# Side-chain swaps in a minibinder against an Arabidopsis cupin domain

The target was the cupin type-1 domain of the vicilin-like seed storage protein At2g28490 from Arabidopsis thaliana.

Target sequence: YNIYDKKDKPSFDNKYGWSIALDYDDYKPLKHSGIGVYLVNLTAGAMMAPHMNPTATEYGIVLAGSGEIQVVFPNGTSAMNTRVSVGDVFWIPRYFAFCQIASRTGPFEFVGFTTSAHKNRPQFLVGSNSLLRTLNLTSLSIAFGVDEETMR

Starting minibinder, 78 residues: SIDEDSYFLNLDDFGVEEFKKYFISVIKKFYKENGIEDLGDELEEMIEGMDDDEFEEFLKKNYPVAYQFLKLFQKYKQ

The predicted pose of the binder on its target:
């Protein structure tokens, strides 16, 4: 399957970039594998906002241009960044929050692979369970999809 | 509808005020999805009353992952 065939129906499209996502209606083997496939194109200086994958590692391959990958540890205790360019592979462990930033010199295009259909989770804003405990705001069941096994 | 799972922006135009608005939108959506929308509204009112220094201190204490991204963005723009 050629993901560029879906370019006429982008998942998101504005002046800063566009994205395409495949689902099992586009490519039936995805139903059995559970793999999500995403193609993202960012204009110069644009960013895909911070997000986290709660179920699997995300892998990416740079198809064009260059950019920076910023990553924050699940508890917010540490952060890192790295520059990537055409042909580079990057990967983000589950629960690590990350963003992708296009170089100011030109567009940045990459394809991403994940084992979850759920993307762009706001989990990067909660870090550890400390927010829910700090707020201790009543009626909360901790339902972020993060458990002690995942925190290992 | 627009794809709510993706948000594309230009980081050079994305200062503390823009980060605050983005943070509020994400946390309200999270609280709504978890059945605690009233807490999201209360948090919004509290945060909208903060100046930039108060907001950064609030994030550092309560939302360390968001705080790290705010710092990464500020450094990147230098």
């Amino acid at each position: 399957y050629n993901i560029y065939d879906k370019k006429d129906k982008p998942s998101f499209d504005n002046k800063y970039g566009w994205s395409i996502a495949l689902d099992y209606d586009d490519y039936k083997p995805l139903k059995h594998s559970g793999i999500g496939v995403y193609l993202v194109n960012l204009t110069a200086g644009a960013m895909m906002a911070p997000h986290m994958n709660p179920t699997a590692t995300e892998y990416g391959i740079v198809l064009a241009g260059s950019g920076e990958i910023q990553v924050v540890f699940p508890n917010g205790t540490s952060a890192m960044n790295t520059r990537v360019s055409v042909g580079d592979v990057f990967w983000i462990p589950r629960y690590f929050a990350f963003c992708q930033i296009a170089s100011r010199t030109g567009p940045f295009e990459f394809v991403g692979f994940t084992t979850s259909a759920h993307k762009n989770r706001p989990q990067f804003l909660v870090g550890s369970n400390s927010l829910l405990r700090t707020l201790n705001l009543t009626s909360l069941s901790i339902a972020f999809g993060v458990d002690e096994e995942t925190m290992r | 509808s627009i794809d709510e799972d993706s948000y594309f922006l230009n980081l050079d135009d994305f200062g503390v005020e823009e980060f605050k608005k983005y943070f509020i939108s994400v946390i309200k959506k999270f609280y709504k999805e978890n059945g605690i929308e009233d807490l999201g509204d209360e948090l919004e009112e509290m945060i909208e009353g903060m100046d930039d220094d108060e907001f950064e201190e609030f994030l550092k204490k309560n939302y360390p992952v968001a705080y790290q991204f705010l710092k990464l963005f500020q450094k990147y723009k230098q």

The site was a largely nonpolar surface of strands and loops. The binder's short strand and flanking residues made backbone hydrogen bonds with target Gly45, Met47 and Ala49. Its first helix lay against target Phe124 and Leu125, and its fourth covered target Pro50, Gln70, Val72 and Cys99.

All structures and outcomes here came from a structure prediction model rather than from measurement, and real binding may differ. Each candidate carried several binder swaps, made together on the parent sequence, meaning the best design up to that point.

## Phenylalanine 8 to methionine, leucine 9 to threonine, alanine 66 to glutamate, phenylalanine 69 to isoleucine

On the binder's strand, Phe8 sat among target Phe12, Tyr16, Trp18 and Met48, and Leu9 paired with target Met47. In the fourth helix, Ala66 touched target Leu125 and Phe69 nestled against target Pro50, Val72 and Phe98. With these swaps, the binder's predicted grip loosened greatly. No reliable placement emerged, perhaps because two aromatic anchors were lost as a charge arrived beside nonpolar surface.

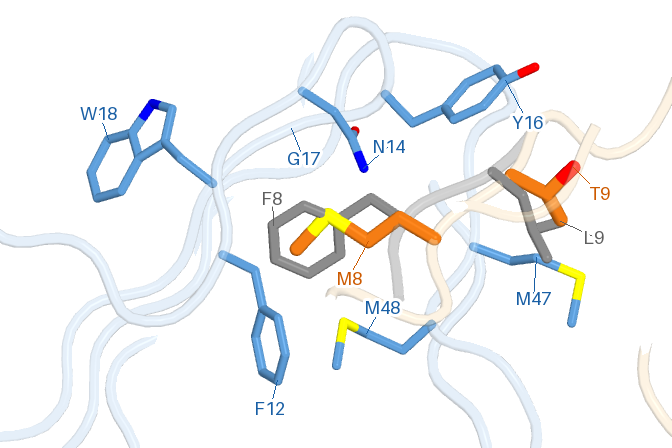
Phenylalanine 8 to methionine and leucine 9 to threonine, with old side chains gray, new ones orange, and target residues including Phe12, Tyr16 and Met47 blue. Dashes in these pictures mark polar contacts in a single prediction; some don't hold up in repeat predictions, and the text doesn't count them.

## Phenylalanine 8 to tyrosine, leucine 11 to isoleucine, tyrosine 22 to leucine, valine 65 to phenylalanine

Beyond Phe8's pocket, binder Leu11 touched target Met47 and Ile101, Tyr22 met target Ala49 and Phe124, and Val65 met target Val72 and Phe124. Carrying these swaps, the binder was expected to attach far less firmly. Its position was uncertain, but added bulk at 8 and 65 may have crowded the interface.

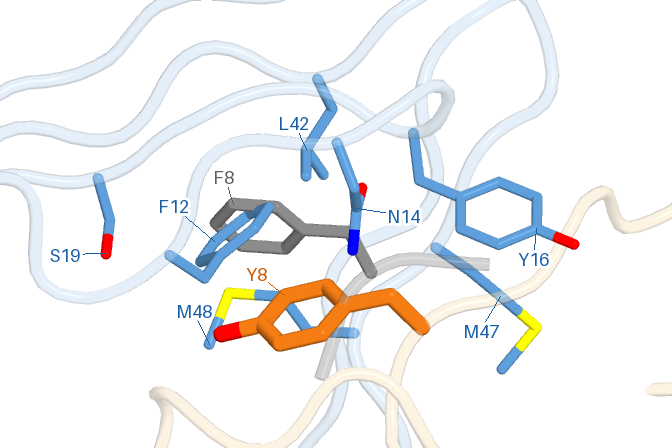
Phenylalanine 8 to tyrosine, near target Phe12, Tyr16 and Leu42.

## Phenylalanine 23 to tyrosine, alanine 66 to aspartate, phenylalanine 69 to tyrosine, tyrosine 76 to leucine

Binder Phe23 and Ala66 touched target Leu125, Phe69 lay against target Pro50, and Tyr76 reached target Glu68, Ile101 and Arg104. The swaps yielded a much looser predicted binder, with no dependable structure. Burying polar groups costs them their contact with water, which may have penalized Asp66 and the new hydroxyls.

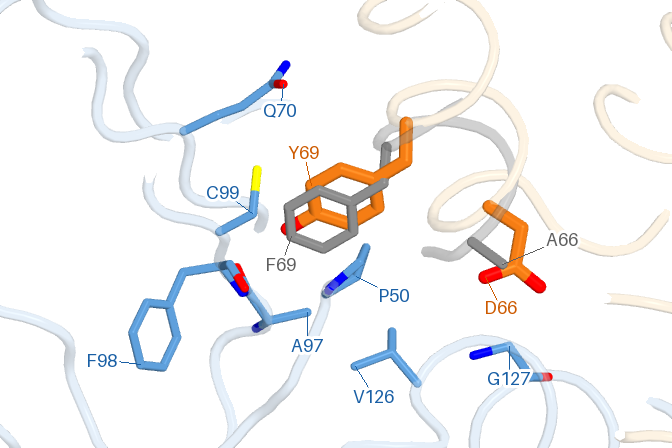
Phenylalanine 69 to tyrosine and alanine 66 to aspartate, near target Pro50, Phe98 and Val126.

## Tyrosine 7 to methionine, leucine 9 to tryptophan, tyrosine 22 to lysine, valine 26 to leucine

Binder Tyr7 and Leu9 paired with target Ala49 and Met47, while Tyr22 and Val26, in the first helix, shared target Phe124. This variant's modelled grip was looser than before. The binder shifted, and Met7 and Trp9 kept their backbone bonds and broadened their packing. Lys22, however, made no lasting contact, and Phe23 left target Leu125. These losses plausibly outweighed the gains.

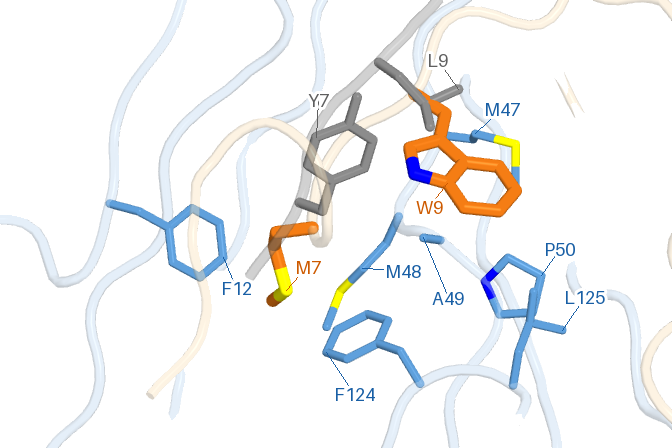
Tyrosine 7 to methionine and leucine 9 to tryptophan, near target Phe12, Met47 and Ala49.

## Phenylalanine 30 to methionine, leucine 39 to valine, glutamine 68 to asparagine, phenylalanine 69 to isoleucine

Binder Phe30 grazed target Gln123, and Leu39 had no stable partner. Gln68, next to the well-packed Phe69, hydrogen-bonded to the backbone of target Gly76. Given these swaps, the model expected greatly diminished binding and could not place the binder reliably. Isoleucine, though nonpolar, may have been a poor substitute for a broad, flat ring.

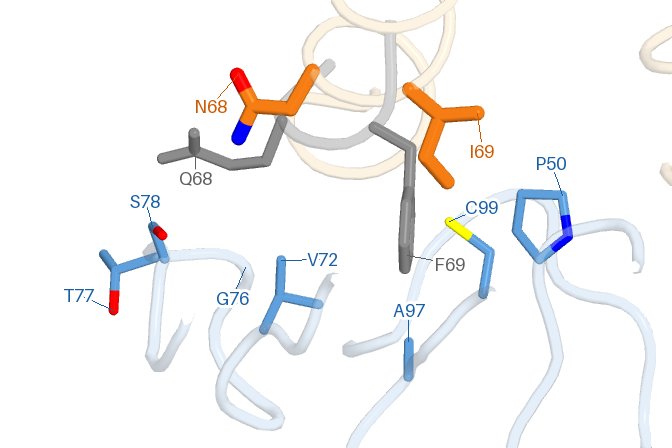
Phenylalanine 69 to isoleucine and glutamine 68 to asparagine, near target Pro50, Val72 and Gly76.

## Glutamate 4 to leucine, tyrosine 22 to valine, valine 65 to phenylalanine

Binder Glu4 made no lasting contact, whereas Tyr22 and Val65 both touched target Phe124. The computed verdict was much worse binding, with no trustworthy arrangement. Shrinking one neighbor of that target ring while enlarging another may have spoiled the fit.

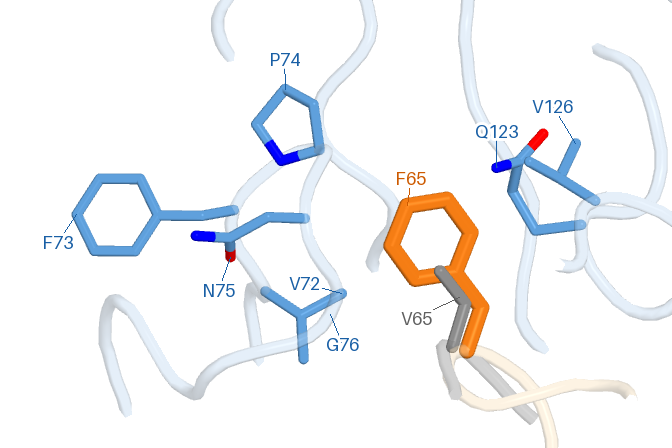
Valine 65 to phenylalanine, near target Val72, Pro74 and Gly76.

## Phenylalanine 8 to valine, tyrosine 22 to isoleucine, valine 65 to isoleucine

Binder Phe8 occupied the pocket by target Trp18, and Tyr22 and Val65 flanked target Phe124. Altering all three sharply loosened the predicted grip and left the complex unresolved. The replacements were all hydrophobic, suggesting that size and shape also mattered.

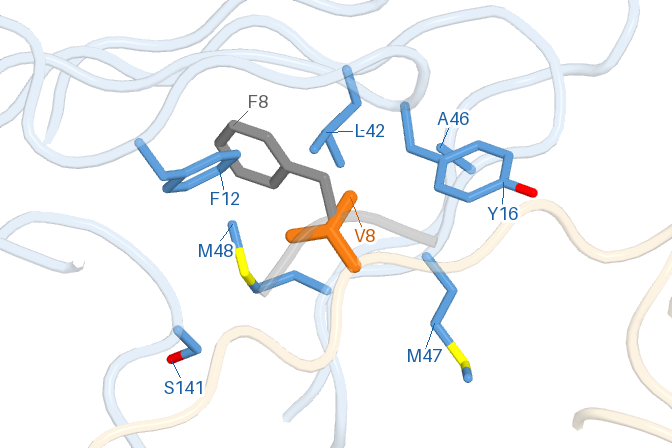
Phenylalanine 8 to valine, near target Phe12, Leu42 and Met48.

## Phenylalanine 8 to tyrosine, phenylalanine 69 to tyrosine, phenylalanine 73 to tryptophan

Binder Phe8 and Phe69 filled their respective pockets, and Phe73 covered target Met47, Pro50, Gln70 and Cys99. Carrying larger aromatics, the binder was predicted to attach less firmly. In the shifted complex, Tyr69 hydrogen-bonded to the target backbone and Trp73 to target Gln70, but Tyr8 lost target Gly17, Trp18, Ser19 and Val40. New hydrogen bonds apparently did not repay the lost packing.

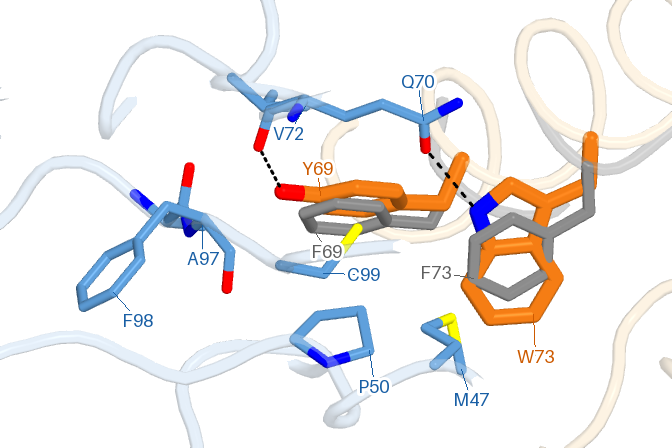
Phenylalanine 69 to tyrosine and phenylalanine 73 to tryptophan, near target Pro50, Gln70 and Phe98.

## Aspartate 3 to serine, tyrosine 7 to arginine, phenylalanine 69 to proline

Binder Asp3 brushed target Ser11, Tyr7 paired with target Ala49, and Phe69 pressed against target Pro50 and Phe98. These swaps yielded a far looser binder in the model, with no credible placement. Proline lacks the backbone hydrogen that helices depend on, so it probably disturbed the fourth helix besides removing a ring.

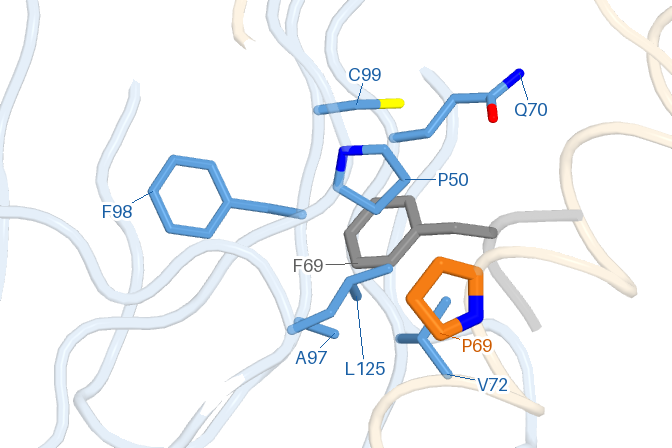
Phenylalanine 69 to proline, near target Pro50, Val72 and Phe98.

## Leucine 9 to isoleucine, phenylalanine 23 to leucine, leucine 72 to phenylalanine, lysine 77 to valine

Binder Leu9 met target Met47, Phe23 met target Leu125, Leu72 met target Gln70 and Ala79, and Lys77 grazed target Arg104. The variant's predicted grip was looser than before. Ile9 preserved its contacts, but the binder moved, Leu23 and Phe72 lost packing, and Gln68 lost its bond to target Gly76. The cost therefore seemed to lie in the helices.

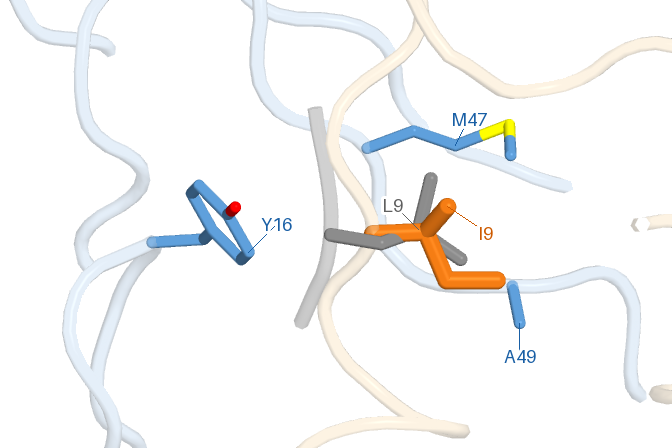
Leucine 9 to isoleucine, near target Tyr16, Met47 and Ala49.

## Phenylalanine 30 to histidine, isoleucine 36 to methionine, glutamine 68 to serine

Binder Phe30 and Ile36 only skimmed the target, while Gln68 touched target Val72, Gly76 and Ala79. Given these swaps, the model expected essentially unaltered binding, and the parent sequence was kept. Ser68 retained the bond to target Gly76, hinting that a small polar residue could serve there. His30 reached target Leu125 and Met36 reached target Phe144, without net benefit.

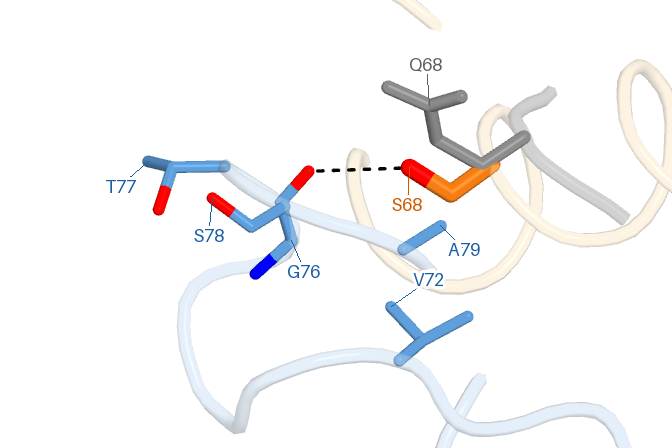
Glutamine 68 to serine, near target Val72, Gly76 and Ala79.

## Aspartate 12 to isoleucine, leucine 39 to glutamate, leucine 72 to phenylalanine, phenylalanine 73 to threonine

Binder Asp12 formed a salt bridge with target Arg104, Leu39 lay off the interface, and Leu72 and Phe73 shared target Gln70. The predicted verdict was greatly worsened binding. The binder shifted and Phe72 found additional partners, but the salt bridge vanished and Thr73 kept only target Met47. Either loss could have contributed.

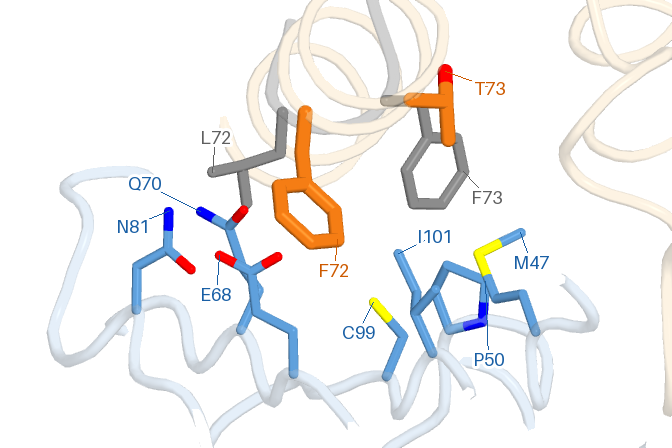
Leucine 72 to phenylalanine and phenylalanine 73 to threonine, near target Met47, Gln70 and Cys99.

## Phenylalanine 23 to leucine, valine 65 to alanine, leucine 72 to valine, phenylalanine 73 to glutamine

These binder positions touched target Leu125, Val72, Ala79 and Pro50, respectively. Once they were altered, the modelled grip loosened greatly and no clear binding arrangement remained. Trimming them together likely removed too much nonpolar surface.

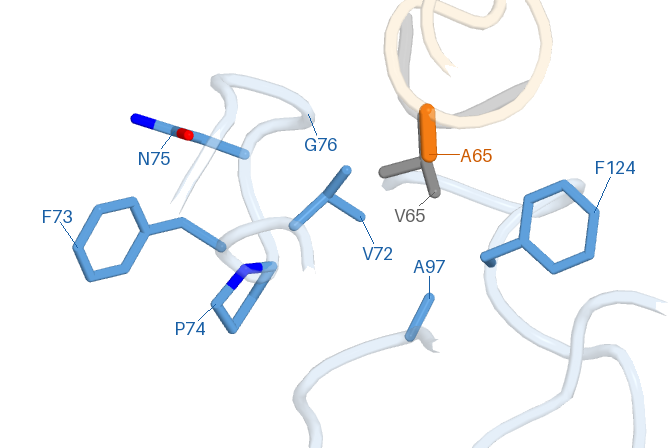
Valine 65 to alanine, near target Val72, Pro74 and Phe124.

## Leucine 9 to tyrosine, asparagine 10 to leucine, valine 26 to glutamine, glutamate 42 to leucine

Binder Leu9 and Asn10 touched target Met47 and Tyr16, respectively. Val26 met target Pro122, Phe124 and Leu125, while Glu42, in the second helix, had no stable partner. Carrying these swaps, the binder was predicted to attach more firmly, and this candidate became the parent sequence.

Tyr9 kept the backbone pairing and added target Ala49, while Leu10 added target Gly45. Gln26 lost target Leu125, and Leu42 remained unengaged. As the binder shifted, Phe14 reached target Met47 and Tyr22 hydrogen-bonded to the backbone of target Pro50. Broader packing along the strand plausibly helped, although no swap was isolated.

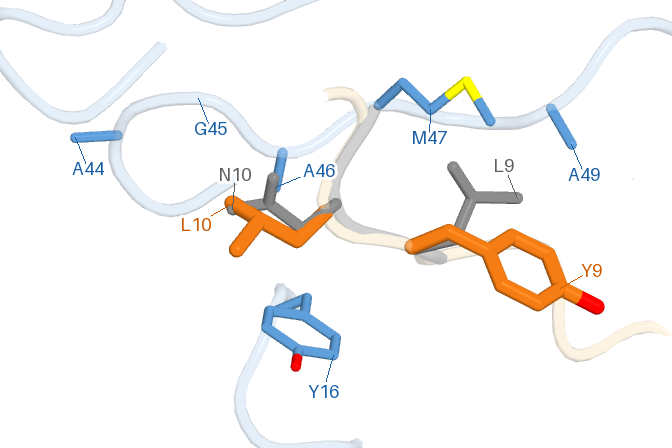
Leucine 9 to tyrosine and asparagine 10 to leucine, near target Tyr16, Gly45, Met47 and Ala49.

## Tyrosine 9 to leucine, valine 16 to isoleucine, phenylalanine 73 to tyrosine

Binder Tyr9 covered target Met47 and Ala49, Val16 made no lasting contact, and Phe73 held its patch around target Pro50. The swaps yielded a much looser predicted binder. In the shifted complex, Leu9 and Tyr73 touched only target Met47, and Ile16 stayed unengaged. Thinner packing at both 9 and 73 was the likely cost.

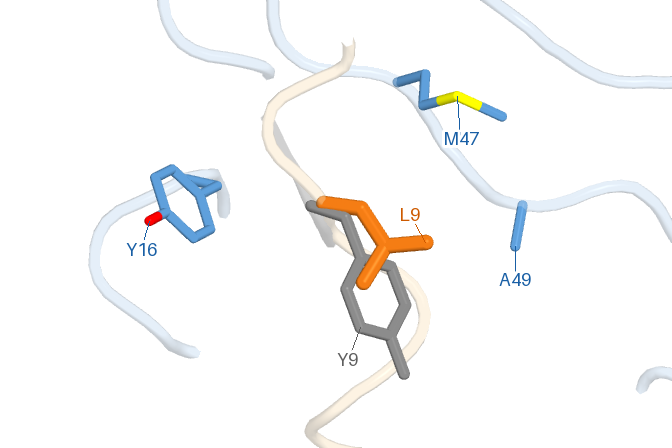
Tyrosine 9 to leucine, near target Tyr16, Met47 and Ala49.

## Leucine 10 to isoleucine, glutamate 33 to aspartate, tyrosine 63 to methionine

In this parent sequence, Leu10 touched target Tyr16 and Gly45, Glu33 formed a salt bridge with target Arg121, and Tyr63 brushed target Leu125. The variant's computed grip was about as tight as before, and it was not carried forward. Ile10 met target Tyr16 and Ala46, while Asp33 and Met63 made only glancing contacts, suggesting that this salt bridge contributed little.

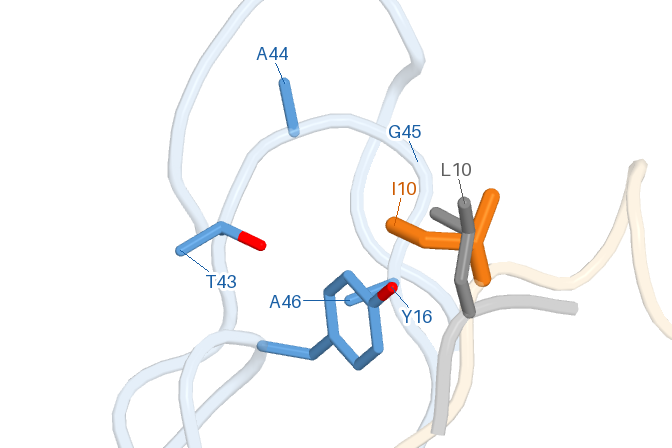
Leucine 10 to isoleucine, near target Tyr16, Gly45 and Ala46.

## Leucine 10 to isoleucine, glutamate 33 to isoleucine, valine 65 to leucine, phenylalanine 73 to tyrosine

These binder positions engaged target Tyr16, Arg121, Val72 and Pro50, respectively. Given the swaps, the model expected greatly diminished binding. The contacts did not explain this well: Ile33 lost the salt bridge, but Tyr73 kept its partners and Leu65 added target Gly76. Since the preceding candidate had tolerated Ile10 and the loss of that bridge, positions 65 and 73 were the likelier causes.

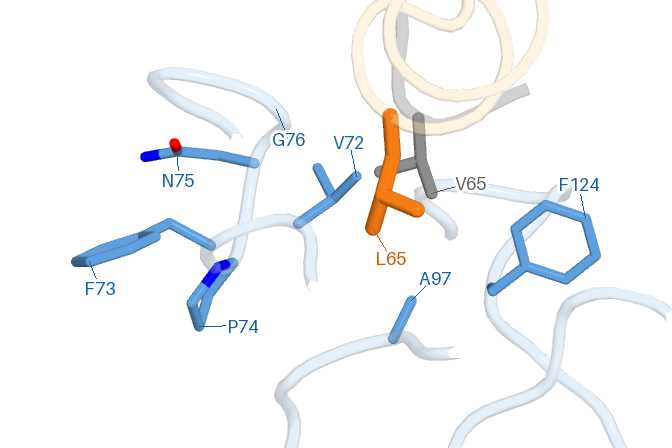
Valine 65 to leucine, near target Val72, Gly76 and Phe124.

## Methionine 46 to phenylalanine, asparagine 62 to valine, phenylalanine 69 to aspartate

Binder Met46 touched target Phe144, Asn62 had no stable partner, and Phe69 remained against target Pro50, Val72 and Phe98. The computed verdict was far worse binding, and the binder could not be placed with confidence. A short, charged side chain probably suited the mostly nonpolar pocket poorly.

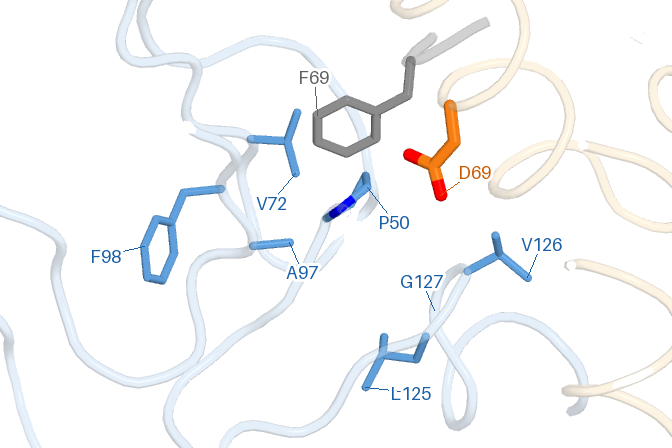
Phenylalanine 69 to aspartate, near target Pro50, Val72 and Phe98.

## Aspartate 5 to isoleucine, leucine 39 to valine, tyrosine 63 to glutamine

In the binder's loops, Asp5 grazed target Phe12 and Tyr63 grazed target Leu125 and Asn129. Leu39, in the second helix, now rested on target Leu140. With these swaps, the predicted grip tightened, and the candidate became the parent sequence.

Ile5 made no lasting contact and Val39 only brushed target Leu132. However, binder Gln63, Ile27 and Tyr31 all gained packing against target Leu131, and Leu43 reached target Leu135, although Phe23 left target Leu125. Smaller side chains at 39 and 63 may have let the binder settle against this helical part of the target.

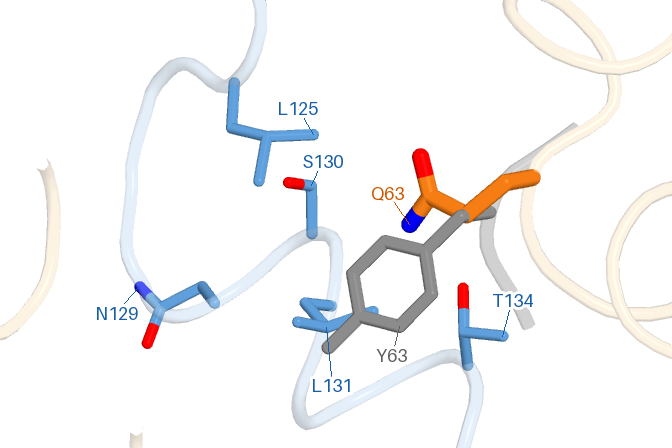
Tyrosine 63 to glutamine, near target Leu125, Asn129 and Leu131.

## The resulting design

That last candidate was the best overall, with predicted binding far better than at the start. It carried Tyr9, Leu10, Gln26 and Leu42 from one accepted candidate, and Ile5, Val39 and Gln63 from the other.

Final sequence: SIDEISYFYLLDDFGVEEFKKYFISQIKKFYKENGIEDVGDLLEEMIEGMDDDEFEEFLKKNQPVAYQFLKLFQKYKQ

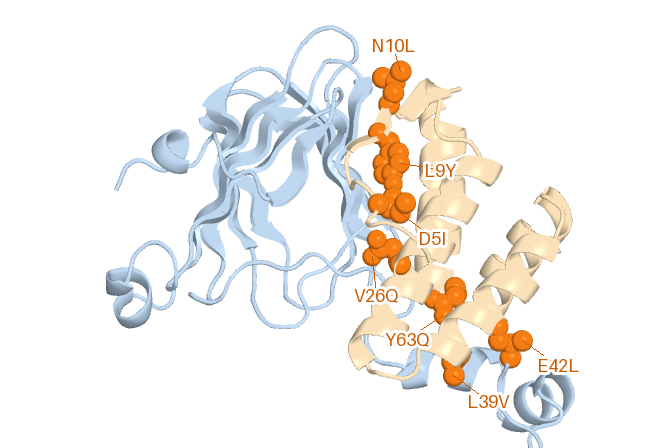
The whole final complex, with the target pale blue, the binder pale orange and side chains that differ from the start as orange spheres.

## What the predictions favored for this target

Because swaps always came in groups, each positional preference remained an inference. The predictions favored phenylalanine at binder positions 8, 69 and 73: the first among target Phe12, Tyr16 and Trp18, and the others around target Pro50 and Cys99. Every candidate that changed one fared worse, even with another aromatic.

Along the strand, they favored intact backbone pairing with target Gly45, Met47 and Ala49, supported by tyrosine at binder position 9 and leucine or isoleucine at 10. Elsewhere in the binder, they favored aromatic Tyr22 and compact Val65 and Ala66 beside target Phe124, aliphatic Leu72, and Asp12 and Tyr76 beside target Arg104. Glutamine or serine at 68 supplied a hydrogen bond to target Gly76, and the best design extended its packing onto target Leu131 and Leu135.

The predictions disfavored candidates that put a charge at 66 or 69, removed the ring at 22, resized Val65 or added hydroxyls to the anchoring phenylalanines. Extra contacts accompanied better predicted binding only when those anchors were kept.